The surface this binder covers lies on an ester cyclase from the Terrabacteria group. It is a stretch of beta sheet, bordered by loops and a short helical segment, with both hydrophobic and charged side chains on display. Across it lie the two helices of an 86-residue minibinder.

Here is the target, which may be one domain of a larger protein: MSIETNKSIVRRLFDEGVNGGDRAVVEELVAPDIVTHTPVPGIGPGRAEFLRFLGLFLSAFPEQHTEVHDLIGEDDRVAVLHTHHVTHGGEFMGMPPSGKKASIGGIEIFRVTDGQIAEFWHQDDLLGLMQQLGAIPDPQPA

And here is the starting binder: SSEEMRAFIEMLMAQYRNLMEMLAMRIEKTKERIEEVKAAYKNGESGMSKKETKARVKELKQQLKNLRKIYGIANKRLKEAEAFLQ

In silico complex, binder last:
Amino acid sequence: MSIETNKSIVRRLFDEGVNGGDRAVVEELVAPDIVTHTPVPGIGPGRAEFLRFLGLFLSAFPEQHTEVHDLIGEDDRVAVLHTHHVTHGGEFMGMPPSGKKASIGGIEIFRVTDGQIAEFWHQDDLLGLMQQLGAIPDPQPA
Amino acid sequence: SSEEMRAFIEMLMAQYRNLMEMLAMRIEKTKERIEEVKAAYKNGESGMSKKETKARVKELKQQLKNLRKIYGIANKRLKEAEAFLQ
């Protein structure tokens, strides 16, 4: 698969799957046996678990929009620089909804095999999120 | 609990380190690609005009800038996490 084809697959995941809420698109683009290299407590491997992880995110942040800043293709991988713009509208890590707005910078890396996302790494700025929600002290904005 | 919070922060530190390693490799590959594009044009091997070559190099340099920005953010968060555990 070309780098541009792989980038197109990942862009569709974000535009249609995440921002558009189209579950069928996620099921089309994600391999059944996807490996998630970034552990999330209580989330296992496979496409059903990937969908469950996405569902947990959308449950905590029902009002969200993911802004994609760049898609960087290299061999069979696509790196995504993004910002999640969220409202804390559901339970998150034991915290009841606060109604606070937050911006969560992040990077995700996908390996694309045979036209489907086969491997996934993610790093959202969770420490920064916890600071914005007031769960962890902000080390000094000024 | 403080044990759970420490384990969580240590997990985040490991994830930031792994990400930084991957980003460092991609930064080096992007730098190499820039030199390959320039060399292919200079040697008459690319099939691109001078203007197309400059546009491609500019695009790759923007990608490099974005990779370095992500790397810097990850490093900053790693340092903040280390300080939190002190």

The structures and the changes in binding all come from computation, and no measurement has confirmed them. Each variant makes one edit to the parent sequence, meaning the best design up to that point, and is compared with it.

We begin with K29Q, and predicted affinity falls. Lys29, on the binder's first helix, only grazes the target's Glu74, yet with glutamine there the complex has no reliable pose. The lysine may offer a useful positive charge near an acidic patch, although so light a contact is thin evidence. The edit is dropped.

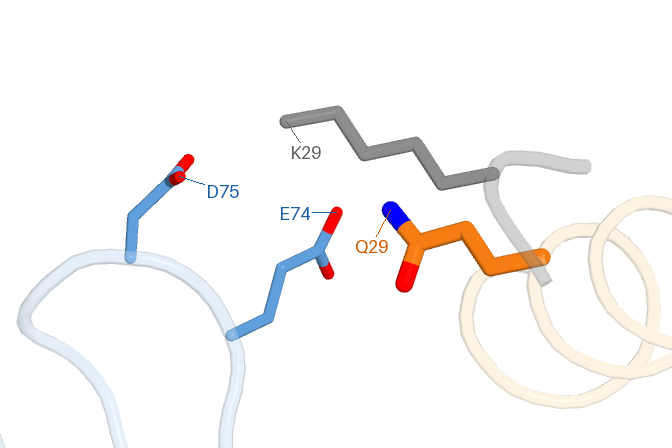
K29Q near the target's Glu74 and Asp75, with the old side chain in gray, the new one in orange and target residues in blue. Throughout, dashed lines are the polar contacts of just the one model drawn; only those that persist from model to model count as bonds in the text.

F8K is predicted to weaken binding greatly. In the parent sequence, Phe8 on the first helix rests against the target's Met93 and Leu126. With lysine, the binder cannot be placed with confidence. A charged group gives up favorable contact with water when it enters a greasy patch, which is the likely cost here. We keep phenylalanine.

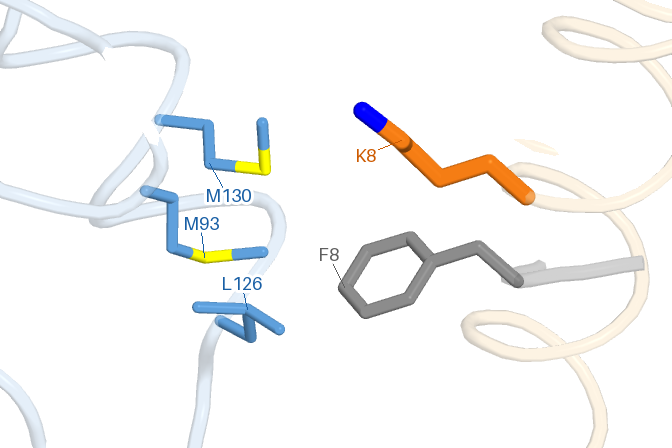
F8K with the target's Met93, Leu126 and Met130.

With K29S, predicted affinity falls sharply. The binder's light touch on the target's Glu74 again gives way to an uncertain pose. Serine and glutamine both remove the charge, and serine is also shorter and less inclined to form a helix, which might explain its larger penalty. Lys29 stays.

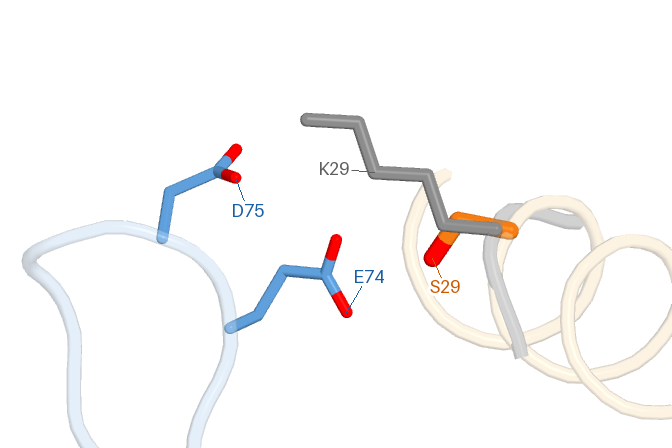
K29S laid onto the parent's pose, near the target's Glu74 and Asp75.

For L23K, the predicted effect is strongly negative. Leu23, on the binder's first helix, has no consistent contact with the target at this stage, so no lost interaction explains why the lysine variant lacks a dependable pose. Perhaps the charge sits badly beside hydrophobic surface, or upsets the packing between the binder's helices. Leucine is retained.

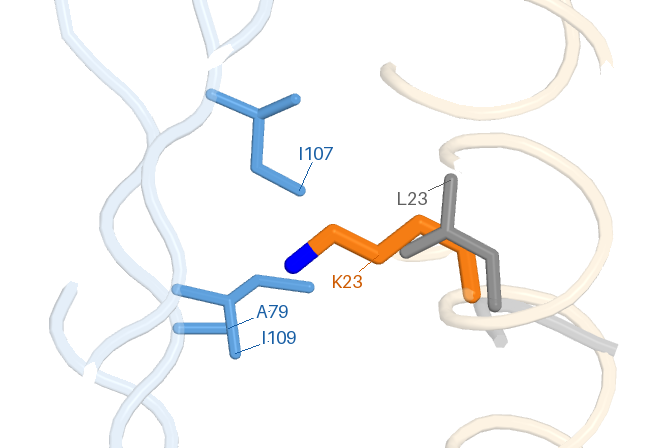
L23K laid onto the parent's pose, with the target's Ala79, Ile107 and Ile109.

Q63N is predicted to strengthen binding greatly. On the binder's second helix, Gln63 just brushes the target's Ile72, whereas asparagine, the same amide on a shorter stem, settles against it. The first helix responds too. The backbone of the binder's Leu12 and the side chain of its Gln15 gain hydrogen bonds to the target's Gln123, and Gln15 packs against that residue while the binder's Leu19 stops doing so. The shorter side chain may let the whole binder seat better. This variant becomes the parent sequence.

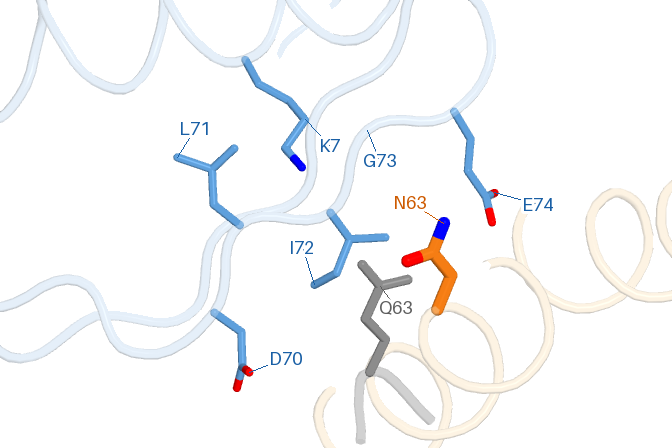
Q63N with the target's Lys7 and the stretch from Asp70 to Glu74, including Ile72.

On that background, K69Q brings a steep fall in predicted affinity. Lys69, on the binder's second helix, forms a salt bridge with the target's Asp70, and the neutral glutamine finds no lasting partner. The newly gained contacts of the binder's Leu12 and Gln15 with the target's Gln123 also disappear. The charge pair plausibly helps hold the binder in register, and we keep the lysine.

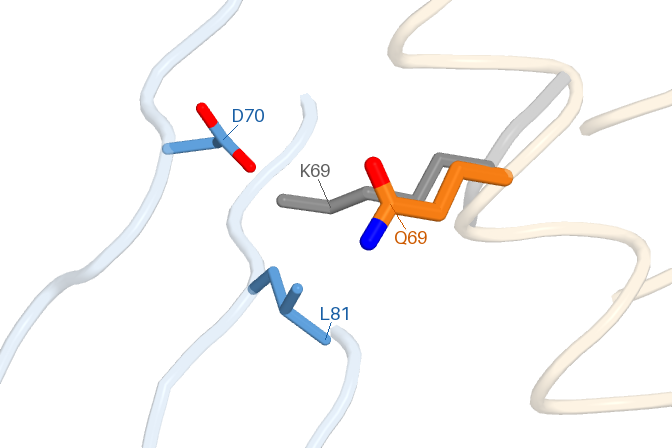
K69Q with the target's Asp70 and Leu81.

E80K leaves predicted affinity about level. Glu80, toward the end of the binder's second helix, hardly reaches the target's Leu127. Lysine lies against that leucine and hydrogen-bonds to the target's Gln131, and the binder's Ile9 also meets Leu127. Added contacts need not bring a gain, perhaps because a flexible side chain pays for being held still. The parent sequence is unchanged.

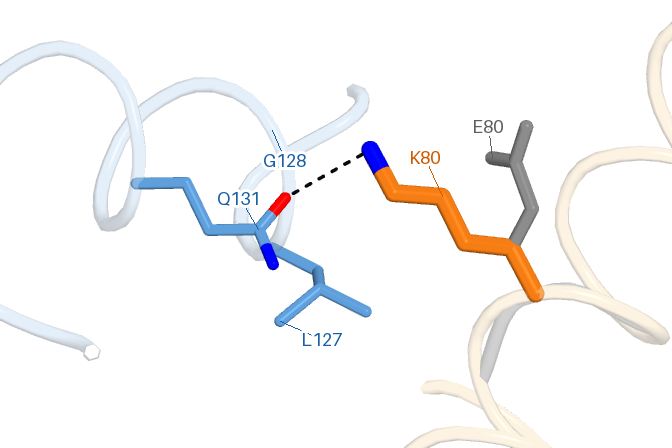
E80K with the target's Leu127, Gly128 and Gln131.

The predicted effect of R77Q is neutral. In this parent, Arg77 on the binder's second helix lies against the target's Asp125, and glutamine does the same. A long polar side chain seems sufficient here, even without a charge. With nothing gained, arginine stays.

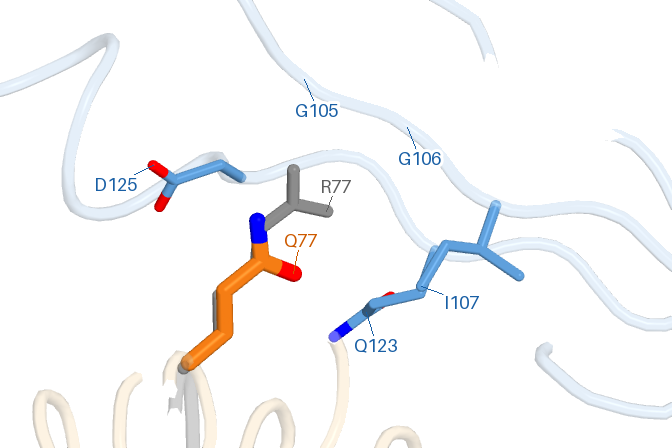
R77Q with the target's Gly105, Gly106, Ile107, Gln123 and Asp125.

F8L is predicted to leave binding much as it is. The binder's phenylalanine touches the target's Met93 and Leu126, while leucine keeps Met93 and trades Leu126 for Met130. Set beside the lysine result, this suggests that the patch needs hydrophobic bulk but can do without an aromatic ring. The edit is not carried forward.

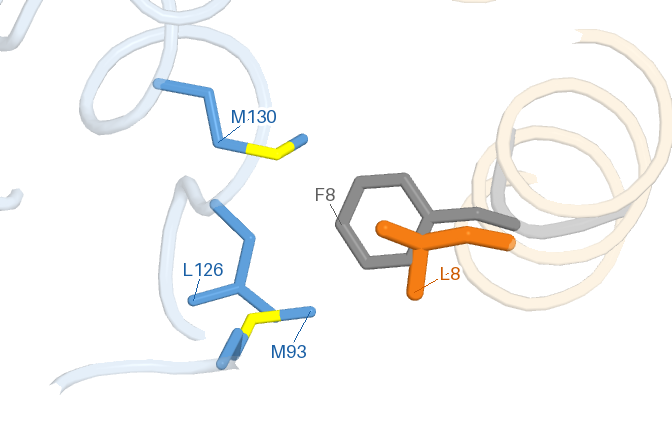
F8L with the target's Met93, Leu126 and Met130.

With N66S, predicted affinity holds steady. Asn66, on the binder's second helix, leans on the target's Ile72, and the smaller serine preserves that contact. Either compact polar residue appears to fit, and the parent sequence keeps asparagine.

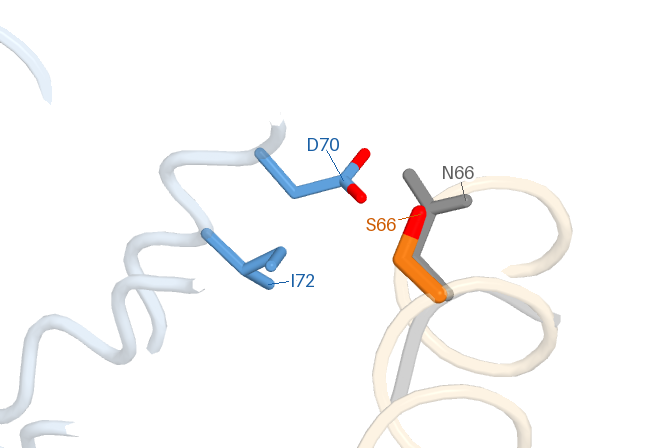
N66S with the target's Asp70 and Ile72.

R33Y has a large negative predicted effect. Arg33, on the binder's first helix, pairs with the target's Asp75, whereas tyrosine makes no stable contact. Farther away, the binder's Leu12 loses its backbone hydrogen bond to the target's Gln123, and the binder's Ile70 leaves the target's Leu81. A close approach of like charges, the binder's Glu59 and the target's Glu4, also ends, evidently without compensating. Putting a neutral ring in place of a flexible positive side chain seems to disturb the wider fit, so we discard the edit.

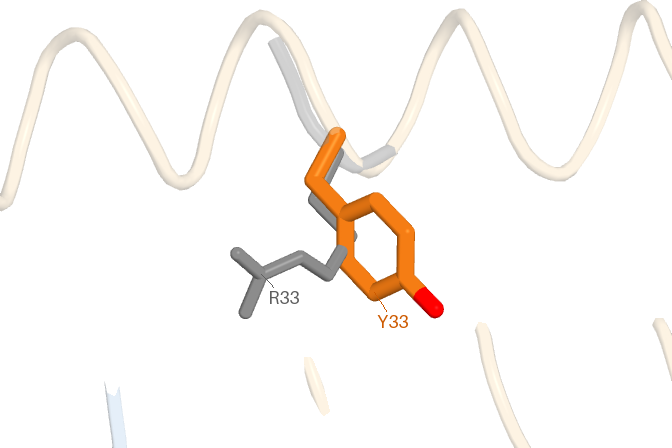
R33Y with the old binder laid onto the new pose, where no target residue is close enough to be drawn.

Under F84I, predicted affinity falls. Phe84, near the tip of the binder's second helix, covers the target's Leu127 and Ile136. Isoleucine holds on to Leu127 but meets Pro139 in place of Ile136. Both side chains are hydrophobic, so the difference probably lies in shape, with the ring spanning this patch better than a shorter, branched group. Phe84 remains.

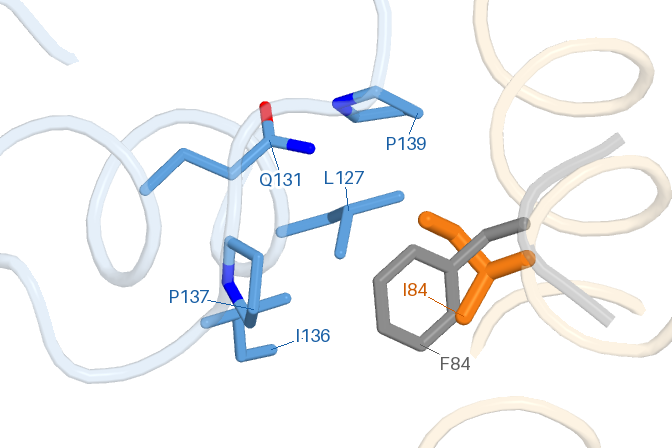
F84I with the target's Leu127, Gln131, Ile136, Pro137 and Pro139.

Under I70M, predicted affinity rises. Ile70, on the binder's second helix, sits on the target's Leu81 and Ile107. Methionine keeps both and extends to Ala79 and Val80, its unbranched chain apparently following the sheet more closely. The binder's Arg33 and Arg56 also gain salt bridges to the target's Glu74. Meanwhile the hydrogen bonds from the binder's Leu12 and Gln15 to the target's Gln123 are lost, so those bonds seem not to be indispensable. Met70 joins Asn63 in the parent sequence.

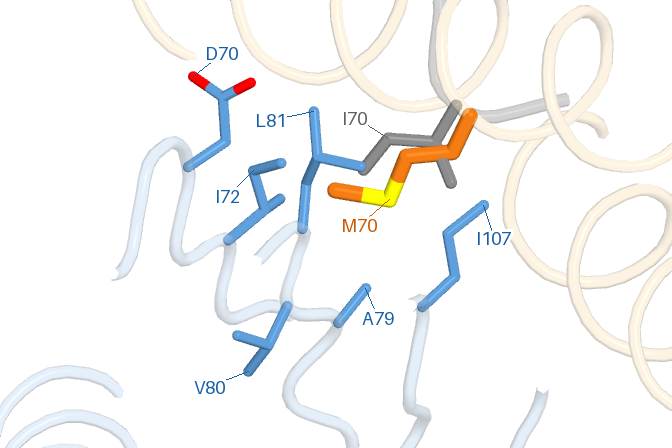
I70M with the target's Asp70, Ile72, Ala79, Val80, Leu81 and Ile107.

R77K makes no appreciable difference to predicted affinity. In the current parent, the binder's Arg77 forms a salt bridge with the target's Asp125 and also touches Gly105. Lysine keeps the bridge and gives up the glycine. Together with the glutamine variant, this points to a tolerant position, and we leave it as arginine.

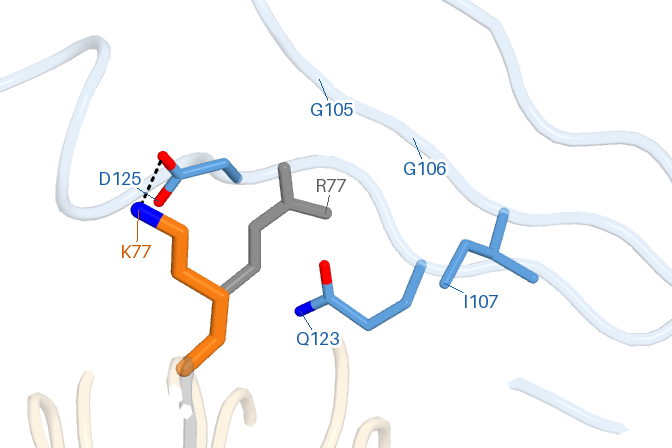
R77K with the target's Gly105, Gly106, Ile107, Gln123 and Asp125.

F8Q is predicted to weaken binding. The binder's Phe8 now reaches the target's Met93, Leu126 and Met130, while glutamine holds only Met93. The series suggests that polarity is what matters, since leucine is tolerated, a neutral amide costs something, and a charged lysine costs much more. Phenylalanine is kept.

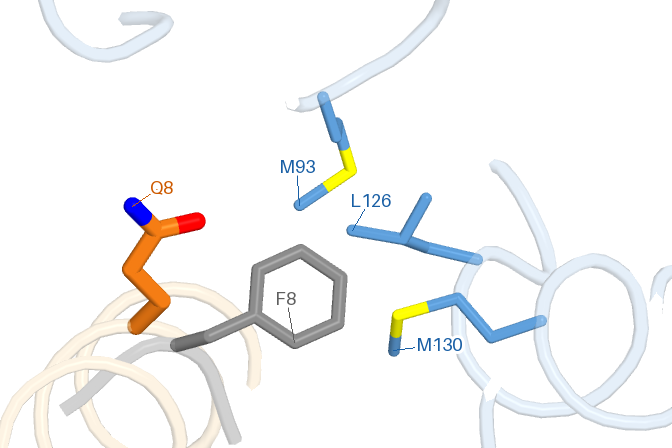
F8Q with the target's Met93, Leu126 and Met130.

For R33K, the predicted effect is negligible. The binder's Arg33 now bridges to both Glu74 and Asp75 of the target, whereas lysine merely skims Glu74. Because those bridges can go without a penalty, a lost bridge alone is unlikely to explain the tyrosine result. A positive charge in the neighborhood may be enough, or the ring itself may have been the trouble. Arg33 stays.

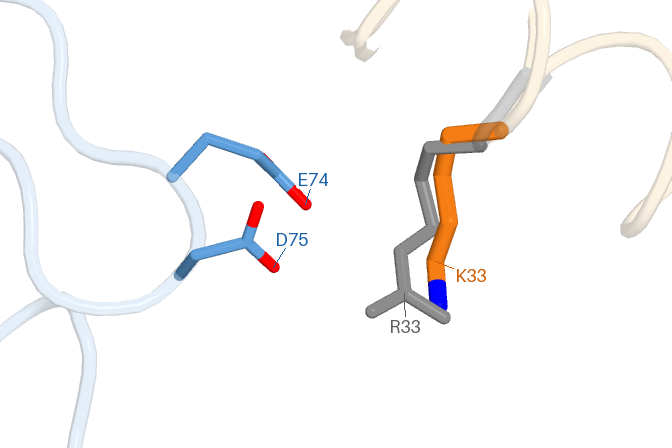
R33K with the target's Glu74 and Asp75.

M70N is predicted to weaken binding substantially. Where the binder's methionine spreads over the target's Ala79, Val80, Leu81 and Ile107, asparagine retains only Leu81, and the pose shifts. The binder's Met5 leaves the target's Ile136, and its Leu19 and Leu23 leave Ile109. In the new position, the binder's Leu23 meets the target's Ile107, and its Arg26 meets Glu74 and Ala79, but these contacts do not make up the loss. A short polar side chain seems unable to anchor the helix on this hydrophobic surface. We keep Met70.

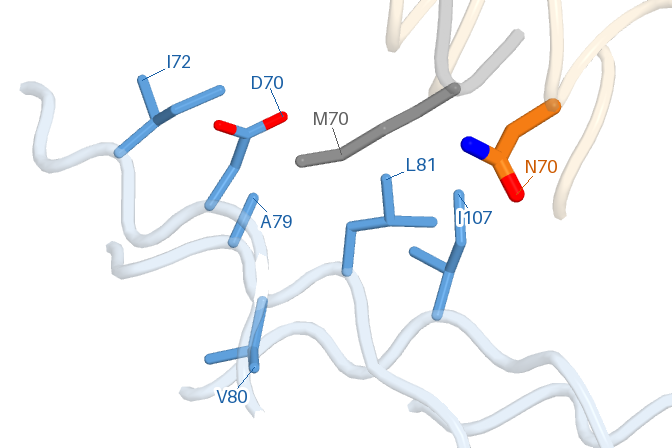
M70N with the target's Asp70, Ile72, Ala79, Val80, Leu81 and Ile107.

With A74Y, predicted affinity falls a long way. Ala74, a turn farther along the binder's second helix, makes only glancing contact with the target's Ile107, and the tyrosine variant yields no trustworthy pose. A light contact need not mean spare room, and the large ring probably crowds the sheet. Alanine is retained.

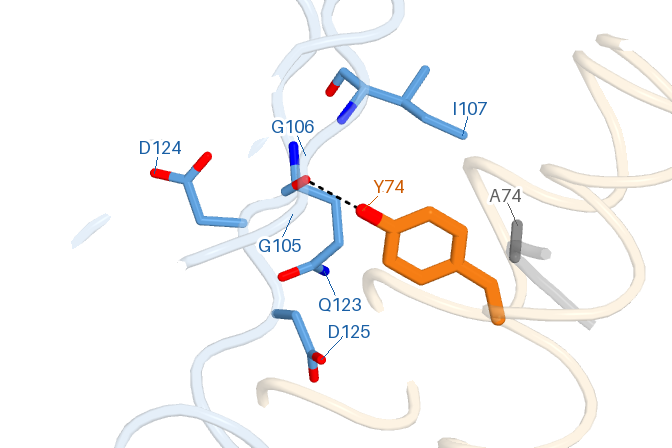
A74Y with the target's Gly105 to Ile107 and Gln123 to Asp125.

For Q15N, the predicted effect is positive. Gln15, on the binder's first helix, rests against Thr38 in a target loop. Asparagine keeps that contact and adds hydrogen bonds to the backbone of the target's Thr38 and Pro39, as well as to Gln123. Elsewhere, the binder's Arg77 lets go of the target's Gly105. The shorter stem appears to put the amide at the right distance to link loop and sheet. The edit enters the parent sequence.

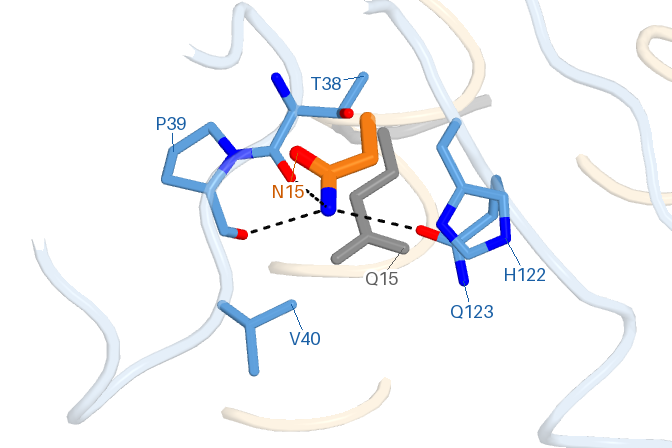
Q15N with the target's Thr38, Pro39, Val40, His122 and Gln123.

The best design overall therefore carries Q15N+Q63N+I70M. Its predicted affinity is far above that of the starting binder, and its interface is modelled with confidence.

Its sequence is: SSEEMRAFIEMLMANYRNLMEMLAMRIEKTKERIEEVKAAYKNGESGMSKKETKARVKELKQNLKNLRKMYGIANKRLKEAEAFLQ

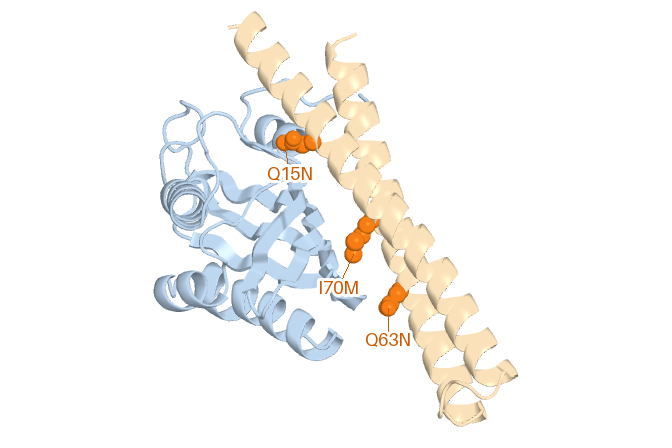
The whole final complex, with the target in pale blue, the binder in pale orange and the side chains that differ from the start as orange spheres.

So what does this target want from a binder? The predictions favor hydrophobic coverage of the sheet, with a long, flexible methionine at binder position 70 over the target's Ala79, Val80, Leu81 and Ile107. The binder's Leu19, Met22, Leu23 and Ile73 extend that coverage, which reaches the target's Ile109 and Trp121, though among these only Leu23 was varied. Toward the binder's ends, the predictions favor phenylalanine or leucine at position 8, facing the target's Met93, and phenylalanine over isoleucine at position 84, against the target's Leu127 and Ile136.

Around that core, they favor short amides, with the binder's Asn15 bonding to the target's loop backbone and Gln123, and its Asn63 fitted against the target's Ile72. They also favor positive side chains near the target's acids, namely the binder's Lys69 opposite Asp70, and its Lys29 and an arginine or lysine at 33 toward Glu74 and Asp75. Binder positions 66, 77 and 80 accept the polar alternatives tried. What the predictions advise against is polarity at binder positions 8 and 70, a lysine at 23, a bulky ring at 33 or 74, and giving up the positive charge at 29 or 69.